# Side-chain changes in a minibinder against a Eubacteriales metallophosphoesterase

The target was a metallophosphoesterase from Eubacteriales, possibly a single domain of the full protein. Its site was a mostly helical surface, with a hydrophobic stretch bordered by polar side chains and exposed backbone. All structures and binding outcomes described here were computed, and none came from an assay.

Target sequence: MSVYLISDTHFGDEAIIRYEKWPFEDSNDYLDTFIHTWNQTIMPEDEIYHMGDVSSLEKEKTKDILDQLCAHKYLIMGNHDRHLSIMDWHDIGFEKVYDHPILIDGFVLLSHEPLYMTLNMPYVNIFGHVHGNPNYKDVSPCGYCACGERNNWTPQLYDAICSLIKMQRSNLVGV

Starting binder, 67 residues: MSFSPKEKRLYRAFTYFFEQIAERFGADKEKLMRVMEQFIKENGEKGSITEVFEALLQKAREEGLLP

Modelled complex:
Amino acid sequence: MSVYLISDTHFGDEAIIRYEKWPFEDSNDYLDTFIHTWNQTIMPEDEIYHMGDVSSLEKEKTKDILDQLCAHKYLIMGNHDRHLSIMDWHDIGFEKVYDHPILIDGFVLLSHEPLYMTLNMPYVNIFGHVHGNPNYKDVSPCGYCACGERNNWTPQLYDAICSLIKMQRSNLVGV
Amino acid sequence: MSFSPKEKRLYRAFTYFFEQIAERFGADKEKLMRVMEQFIKENGEKGSITEVFEALLQKAREEGLLP
């Protein structure tokens, strides 16, 4: 059993494909490719944290997509997830749903938007929201953006990301 | 070299990390990827994905490939 990270999947959002220049013909092309990639990367017994902005589709259509995605799913709600309640998100496939940032493993902050932290704090931050915006490359040396634009729409292994952040942090502090 | 389905899964899971090491720290990308691919082939069946990743990190560290 392993833990994975993803964010800002925006199921059904035709506008984001054009605005962010995603390499897909339309929403159906995106969904088919994404579902295939997800199920080829993650095992049914694995866990995944979604840092929000799941779908612009109605509840039942979103459930139909989530039912095709394997693994245990946990949601940190984003700004575009509030059209459904916490109970709604749980009912359609997220085993745990949070409308606020959470702390896991004692030092990893999961949030929809990036959190600003100083290098002398013991935390790392995994976030979404900013997509491929190059202005956010330097938001924090202790942060990782889980938006698909940055990882070829492939869920990322939590342990690998934590190792990457730790190495980046150590390089900047010189220890 | 041909990867099994499990080996392909490991490749997908580890590729981003090593690409980012090369980009962020200026490490030798070609050598990192070669070590990763060979390690997956030799050790990919020897534990969970996390256990294989941790062993690969140790190997790369011993070869001086990580910052």

At the start, the binder's first helix ran from target Q40 and T41 to target L164, M167 and Q168, while its third helix lay against target L157, D159, A160 and S163. Each trial mutated the best design so far, called the parent, and was compared with it.

## Trial 1: A to S at position 13, E to Y at position 54

Binder A13, in the first helix, only grazed target L157, and binder E54, in the third, had no stable partner. Predicted binding was improved, and this design became the parent.

S13 hydrogen-bonded to target Y4, and Y54 both packed against and hydrogen-bonded to target D159, although binder R9 lost its bonds to the backbone of target N39 and Q40. Removing a negative charge near D159 may have helped, but neither mutation was tested alone.

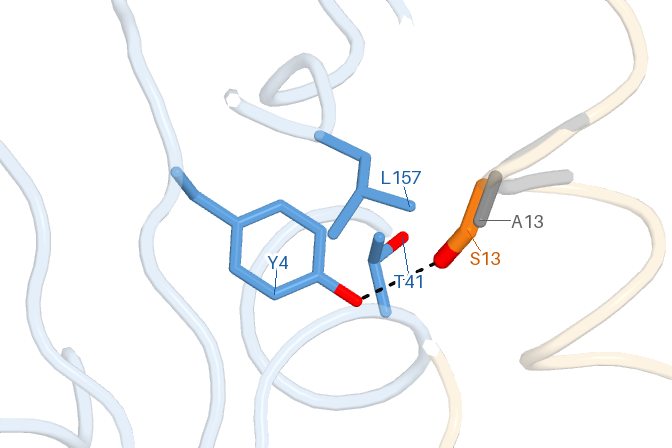
A to S at position 13 beside target Y4, T41 and L157, with the old side chain gray, the new one orange and target residues blue. The close-ups each come from a single predicted structure, whose polar contacts are dashed; the text goes by what most predictions agree on, which may be fewer bonds.

## Trial 2: F to Q at position 17, R to F at position 61

Binder F17, in the first helix, rested on target A160, S163, L164 and M167, while R61, in the third, brushed target M167. The pair was predicted to be strongly deleterious and was discarded.

No reliable pose emerged. Replacing a central aromatic ring with a polar amide was the likelier cause.

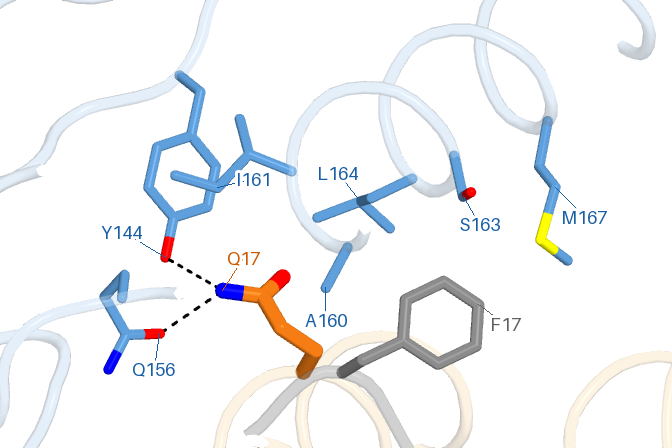
F to Q at position 17 among target A160, S163, L164 and M167.

## Trial 3: F to Q at position 25

Binder F25, late in the first helix, covered target M167 and Q168. The variant underperformed in silico, so the parent stayed.

Q25 hydrogen-bonded to target N171, and binder R12 lost contact with target Q40. The new bond apparently did not repay the lost packing.

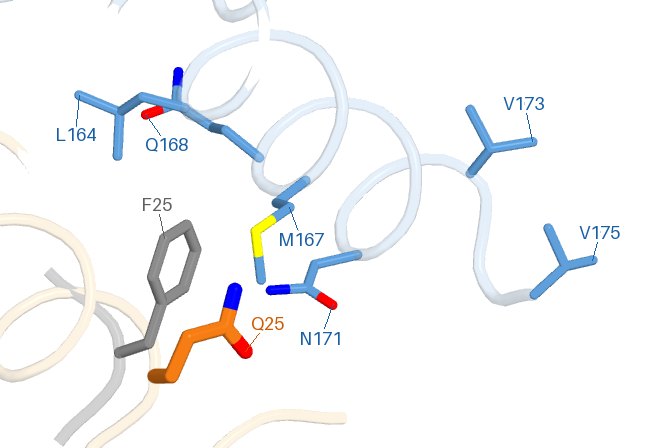
F to Q at position 25 near target M167, Q168 and N171.

## Trial 4: R to Q at position 9, A to E at position 27

Binder R9, in the first helix, bonded to the backbone of target T41 and lay against T41 and M43. Binder A27, in a loop, made no lasting contact. Predicted binding was sharply reduced, and both mutations were dropped.

The variant could not be placed with confidence. Glutamine may have lacked the reach and hydrogen-bond donors of arginine, though the added acid could also have contributed.

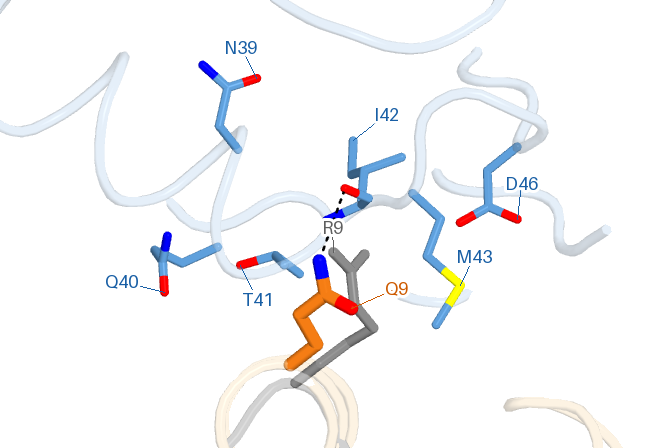
R to Q at position 9 beside target N39, Q40, T41 and M43.

## Trial 5: I to Y at position 21

Binder I21, in the first helix, touched target M167. The mutation was predicted to be neutral and was not kept.

Y21 met the same methionine, while other contacts were both gained and lost. The position seemed to have room for a larger side chain without rewarding it.

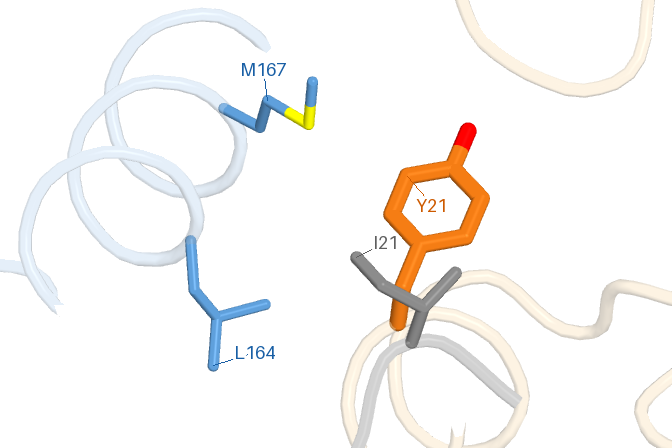
I to Y at position 21 near target L164 and M167.

## Trial 6: I to T at position 49

Binder I49, in the third helix, sat against target L157. Threonine was predicted to strengthen binding and joined S13 and Y54 in the parent.

T49 kept that contact. Binder T50 gained a backbone hydrogen bond to target S2, and binder R9 recovered contacts with target N39 and Q40, while binder P67 left target M167. A smaller, more polar branched residue may have let the helices settle better at this edge.

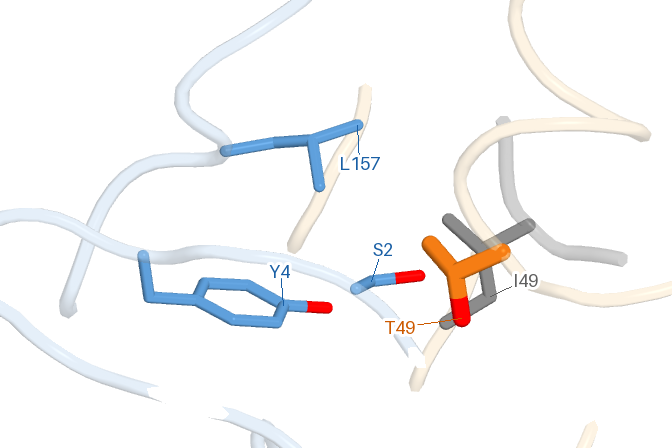
I to T at position 49 beside target S2, Y4 and L157.

## Trial 7: F to L at position 14

Binder F14 leaned on target L157 from the first helix. Predicted binding was essentially unchanged, and F14 stayed.

L14 scarcely reached that leucine, which suggested that the ring's contact mattered little. Elsewhere, binder T50 lost its bond to target D159, and binder P67 returned to target M167.

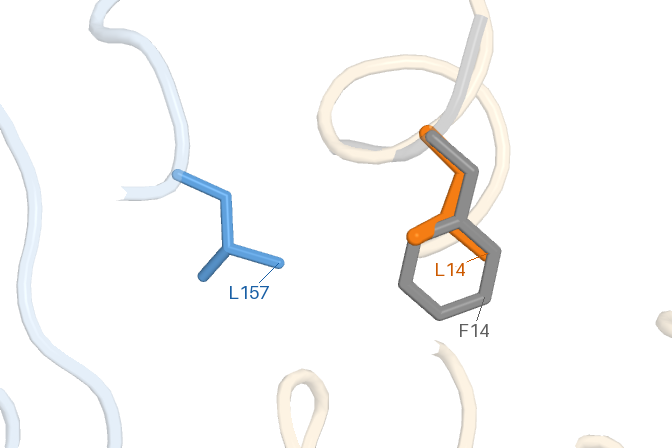
F to L at position 14 next to target L157.

## Trial 8: R to Y at position 24, F to I at position 53

Binder R24, in the first helix, lay along target L164 and bonded to Q168. Binder F53, in the third, spanned target L157, D159, A160 and S163. Together the mutations were expected to hurt badly, and neither was retained.

No dependable pose remained. Isoleucine probably could not cover the ring's broad footprint, but losing the arginine's bond may also have mattered.

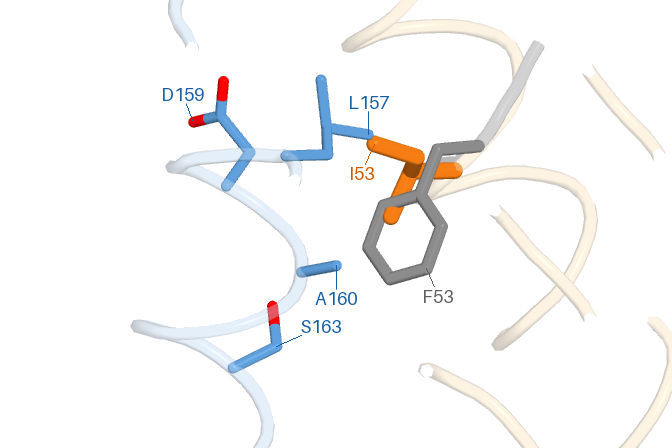
F to I at position 53, with the variant laid onto the parent's pose beside target L157, D159, A160 and S163.

## Trial 9: S to R at position 13, F to Y at position 53

Binder S13 touched and bonded to target Y4, while binder F53 occupied the patch around target A160. This variant heavily underperformed in silico and was set aside.

Its placement was uncertain, leaving no contacts to interpret. Arginine may have crowded a small space, or the tyrosine hydroxyl may have been buried without a partner.

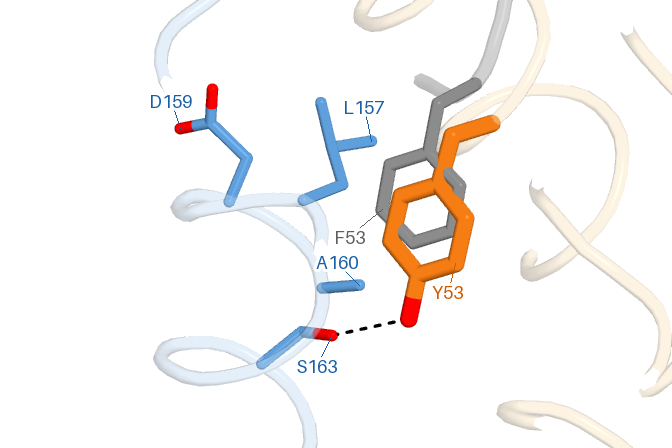
F to Y at position 53 near target L157, D159, A160 and S163.

## Trial 10: F to T at position 25, L to Q at position 57

Binder F25 contacted target M167, Q168 and N171, and binder L57, in the third helix, shared M167. The combination was predicted to be neutral and was not adopted.

T25 made no persistent contact, but Q57 hydrogen-bonded to target S163, and binder R24 added packing against target Q168. Given trial 3, these gains may have offset the missing ring.

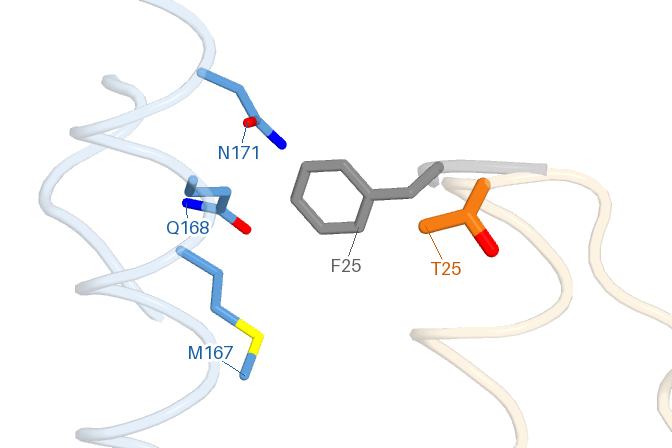
F to T at position 25 beside target M167, Q168 and N171.

## Trial 11: F to E at position 17, Y to F at position 54

Binder F17 filled the patch around target L164, and binder Y54 bonded to target D159. The mutations were predicted to weaken binding greatly, so the parent stood.

The binder shifted to another pose, with E17 at target H100, I102 and the L103 backbone, and F54 on target L115 and M117. The original site probably disfavored a buried charge, and F54 also lacked the hydroxyl for bonding to target D159.

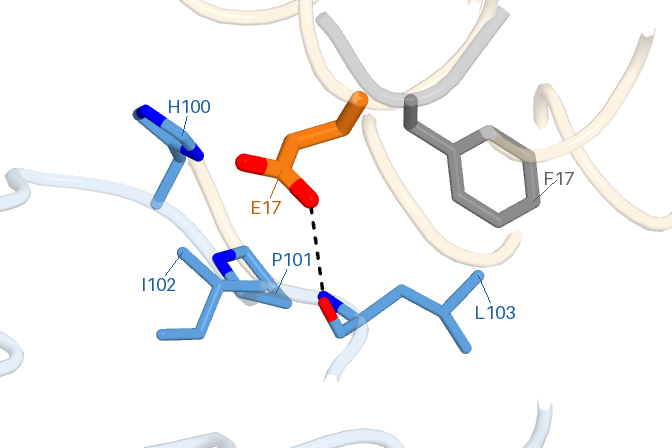
F to E at position 17, with the parent laid onto the variant's pose near target H100, I102 and L103.

## Trial 12: S to P at position 13, Y to N at position 16

Binder S13 bonded to target Y4, and binder Y16, a turn along, nestled among target Y144, N151, Q156 and I161. Predicted binding was reduced, and the pair was dropped.

P13 touched target T41, and N16 hydrogen-bonded to target N151, N152 and Q156. These bonds may not have replaced the aromatic packing, and proline may have strained the helix.

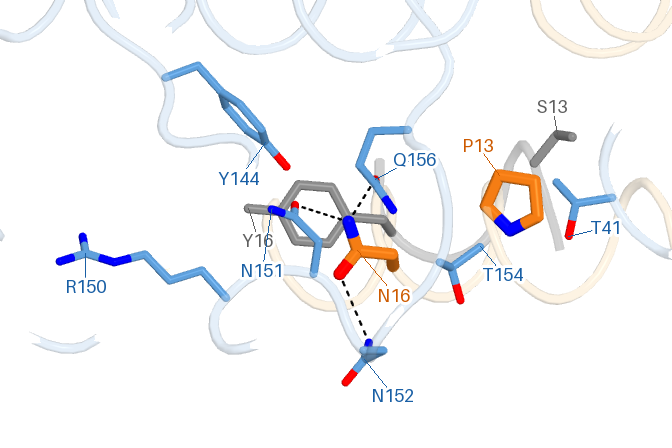
Y to N at position 16 and S to P at position 13 near target T41, Y144, N151 and Q156.

## Trial 13: R to N at position 9, L to F at position 57

Binder R9 bonded to the backbone of target N39 and I42, and binder L57 met target M167. The changes were predicted to be severely deleterious and went no further.

N9 bonded to target D99, and F57 lay on target M117 and Y123, all outside the original site. As in trial 4, a shorter amide may have failed to replace arginine, though the bulkier F57 could share the blame.

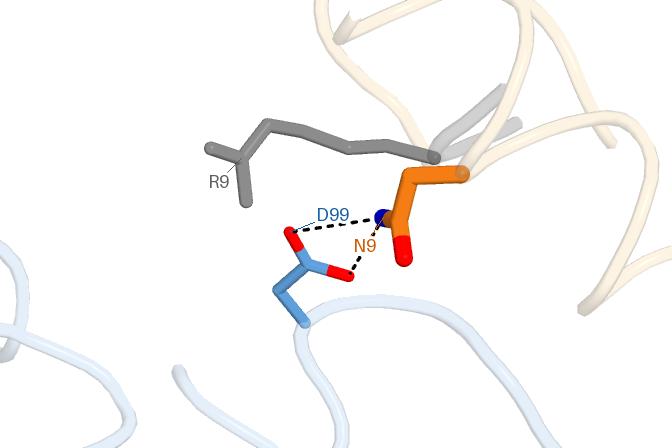
R to N at position 9, with the parent laid onto the variant's pose near target D99.

## Trial 14: R to T at position 12, F to V at position 17

Binder R12, in the first helix, lay against target Q40 and T41 and bonded to the Q40 backbone. Binder F17 covered the central hydrophobic patch. Predicted binding was greatly reduced, and the parent was kept.

In a changed pose, T12 had no stable partner and V17 only skimmed target H100 to L103. Valine, although hydrophobic, may have been too small for the original patch, but its effect could not be separated from the loss of R12.

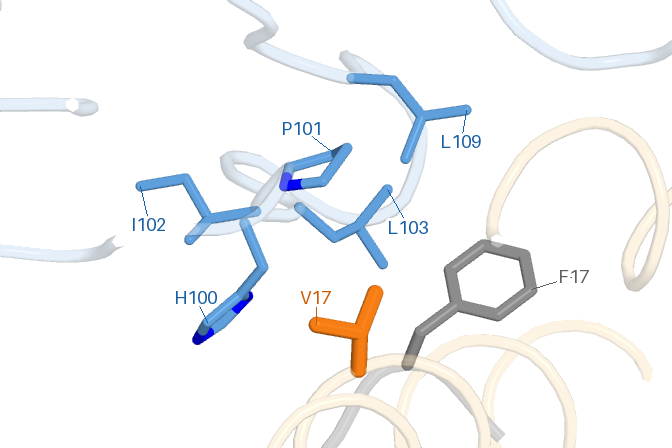
F to V at position 17, with the parent laid onto the variant's pose near target H100 to L103.

## Trial 15: T to Q at position 49

Binder T49 rested against target L157. Glutamine performed about equally in silico and was not carried forward.

Q49 touched target S2 and hydrogen-bonded to target Y4 and D46. The cost of desolvating and ordering a flexible side chain may have cancelled those gains.

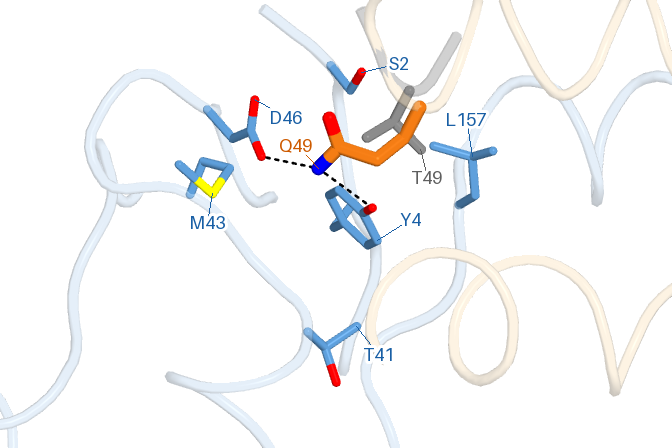
T to Q at position 49 among target S2, Y4, D46 and L157.

## The final design and what the predictions favored

The best design came from trial 6 and carried A to S at position 13, I to T at position 49 and E to Y at position 54. It far outperformed the start in silico, with a confidently modelled interface.

Final sequence: MSFSPKEKRLYRSFTYFFEQIAERFGADKEKLMRVMEQFIKENGEKGSTTEVFYALLQKAREEGLLP

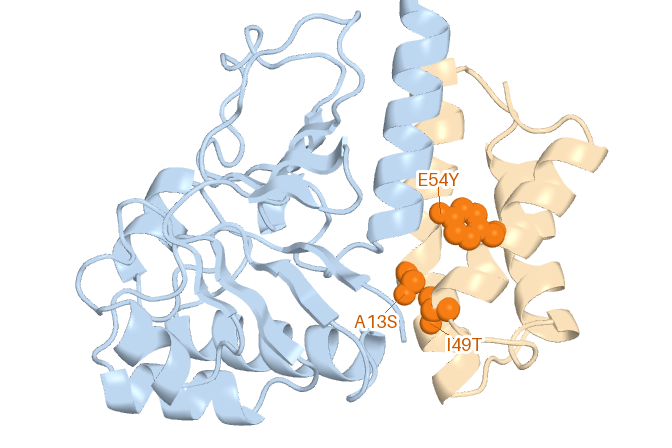
The final complex, with the target pale blue, the binder pale orange and side chains that differ from the start as orange spheres.

The predictions favored an aromatic core, with binder F17 and F53 over the target surface from L157 to M167 and binder Y16 beside target Y144 and I161. Around it, binder R9 and R12 reached the target backbone near Q40, and binder R24 bonded to target Q168. Every variant that replaced one of these fared worse, although each carried a second mutation.

At the edges, they favored a small hydroxyl at binder position 13 for target Y4, together with tyrosine at 54 for target D159, and a polar threonine or glutamine at 49. Binder positions 14 and 21 tolerated leucine and tyrosine respectively, while F25 was replaced without predicted cost only alongside Q57. The predictions argued against shrinking the core rings, making them more polar, or shortening the arginines, and new hydrogen bonds alone were no assurance of better predicted binding.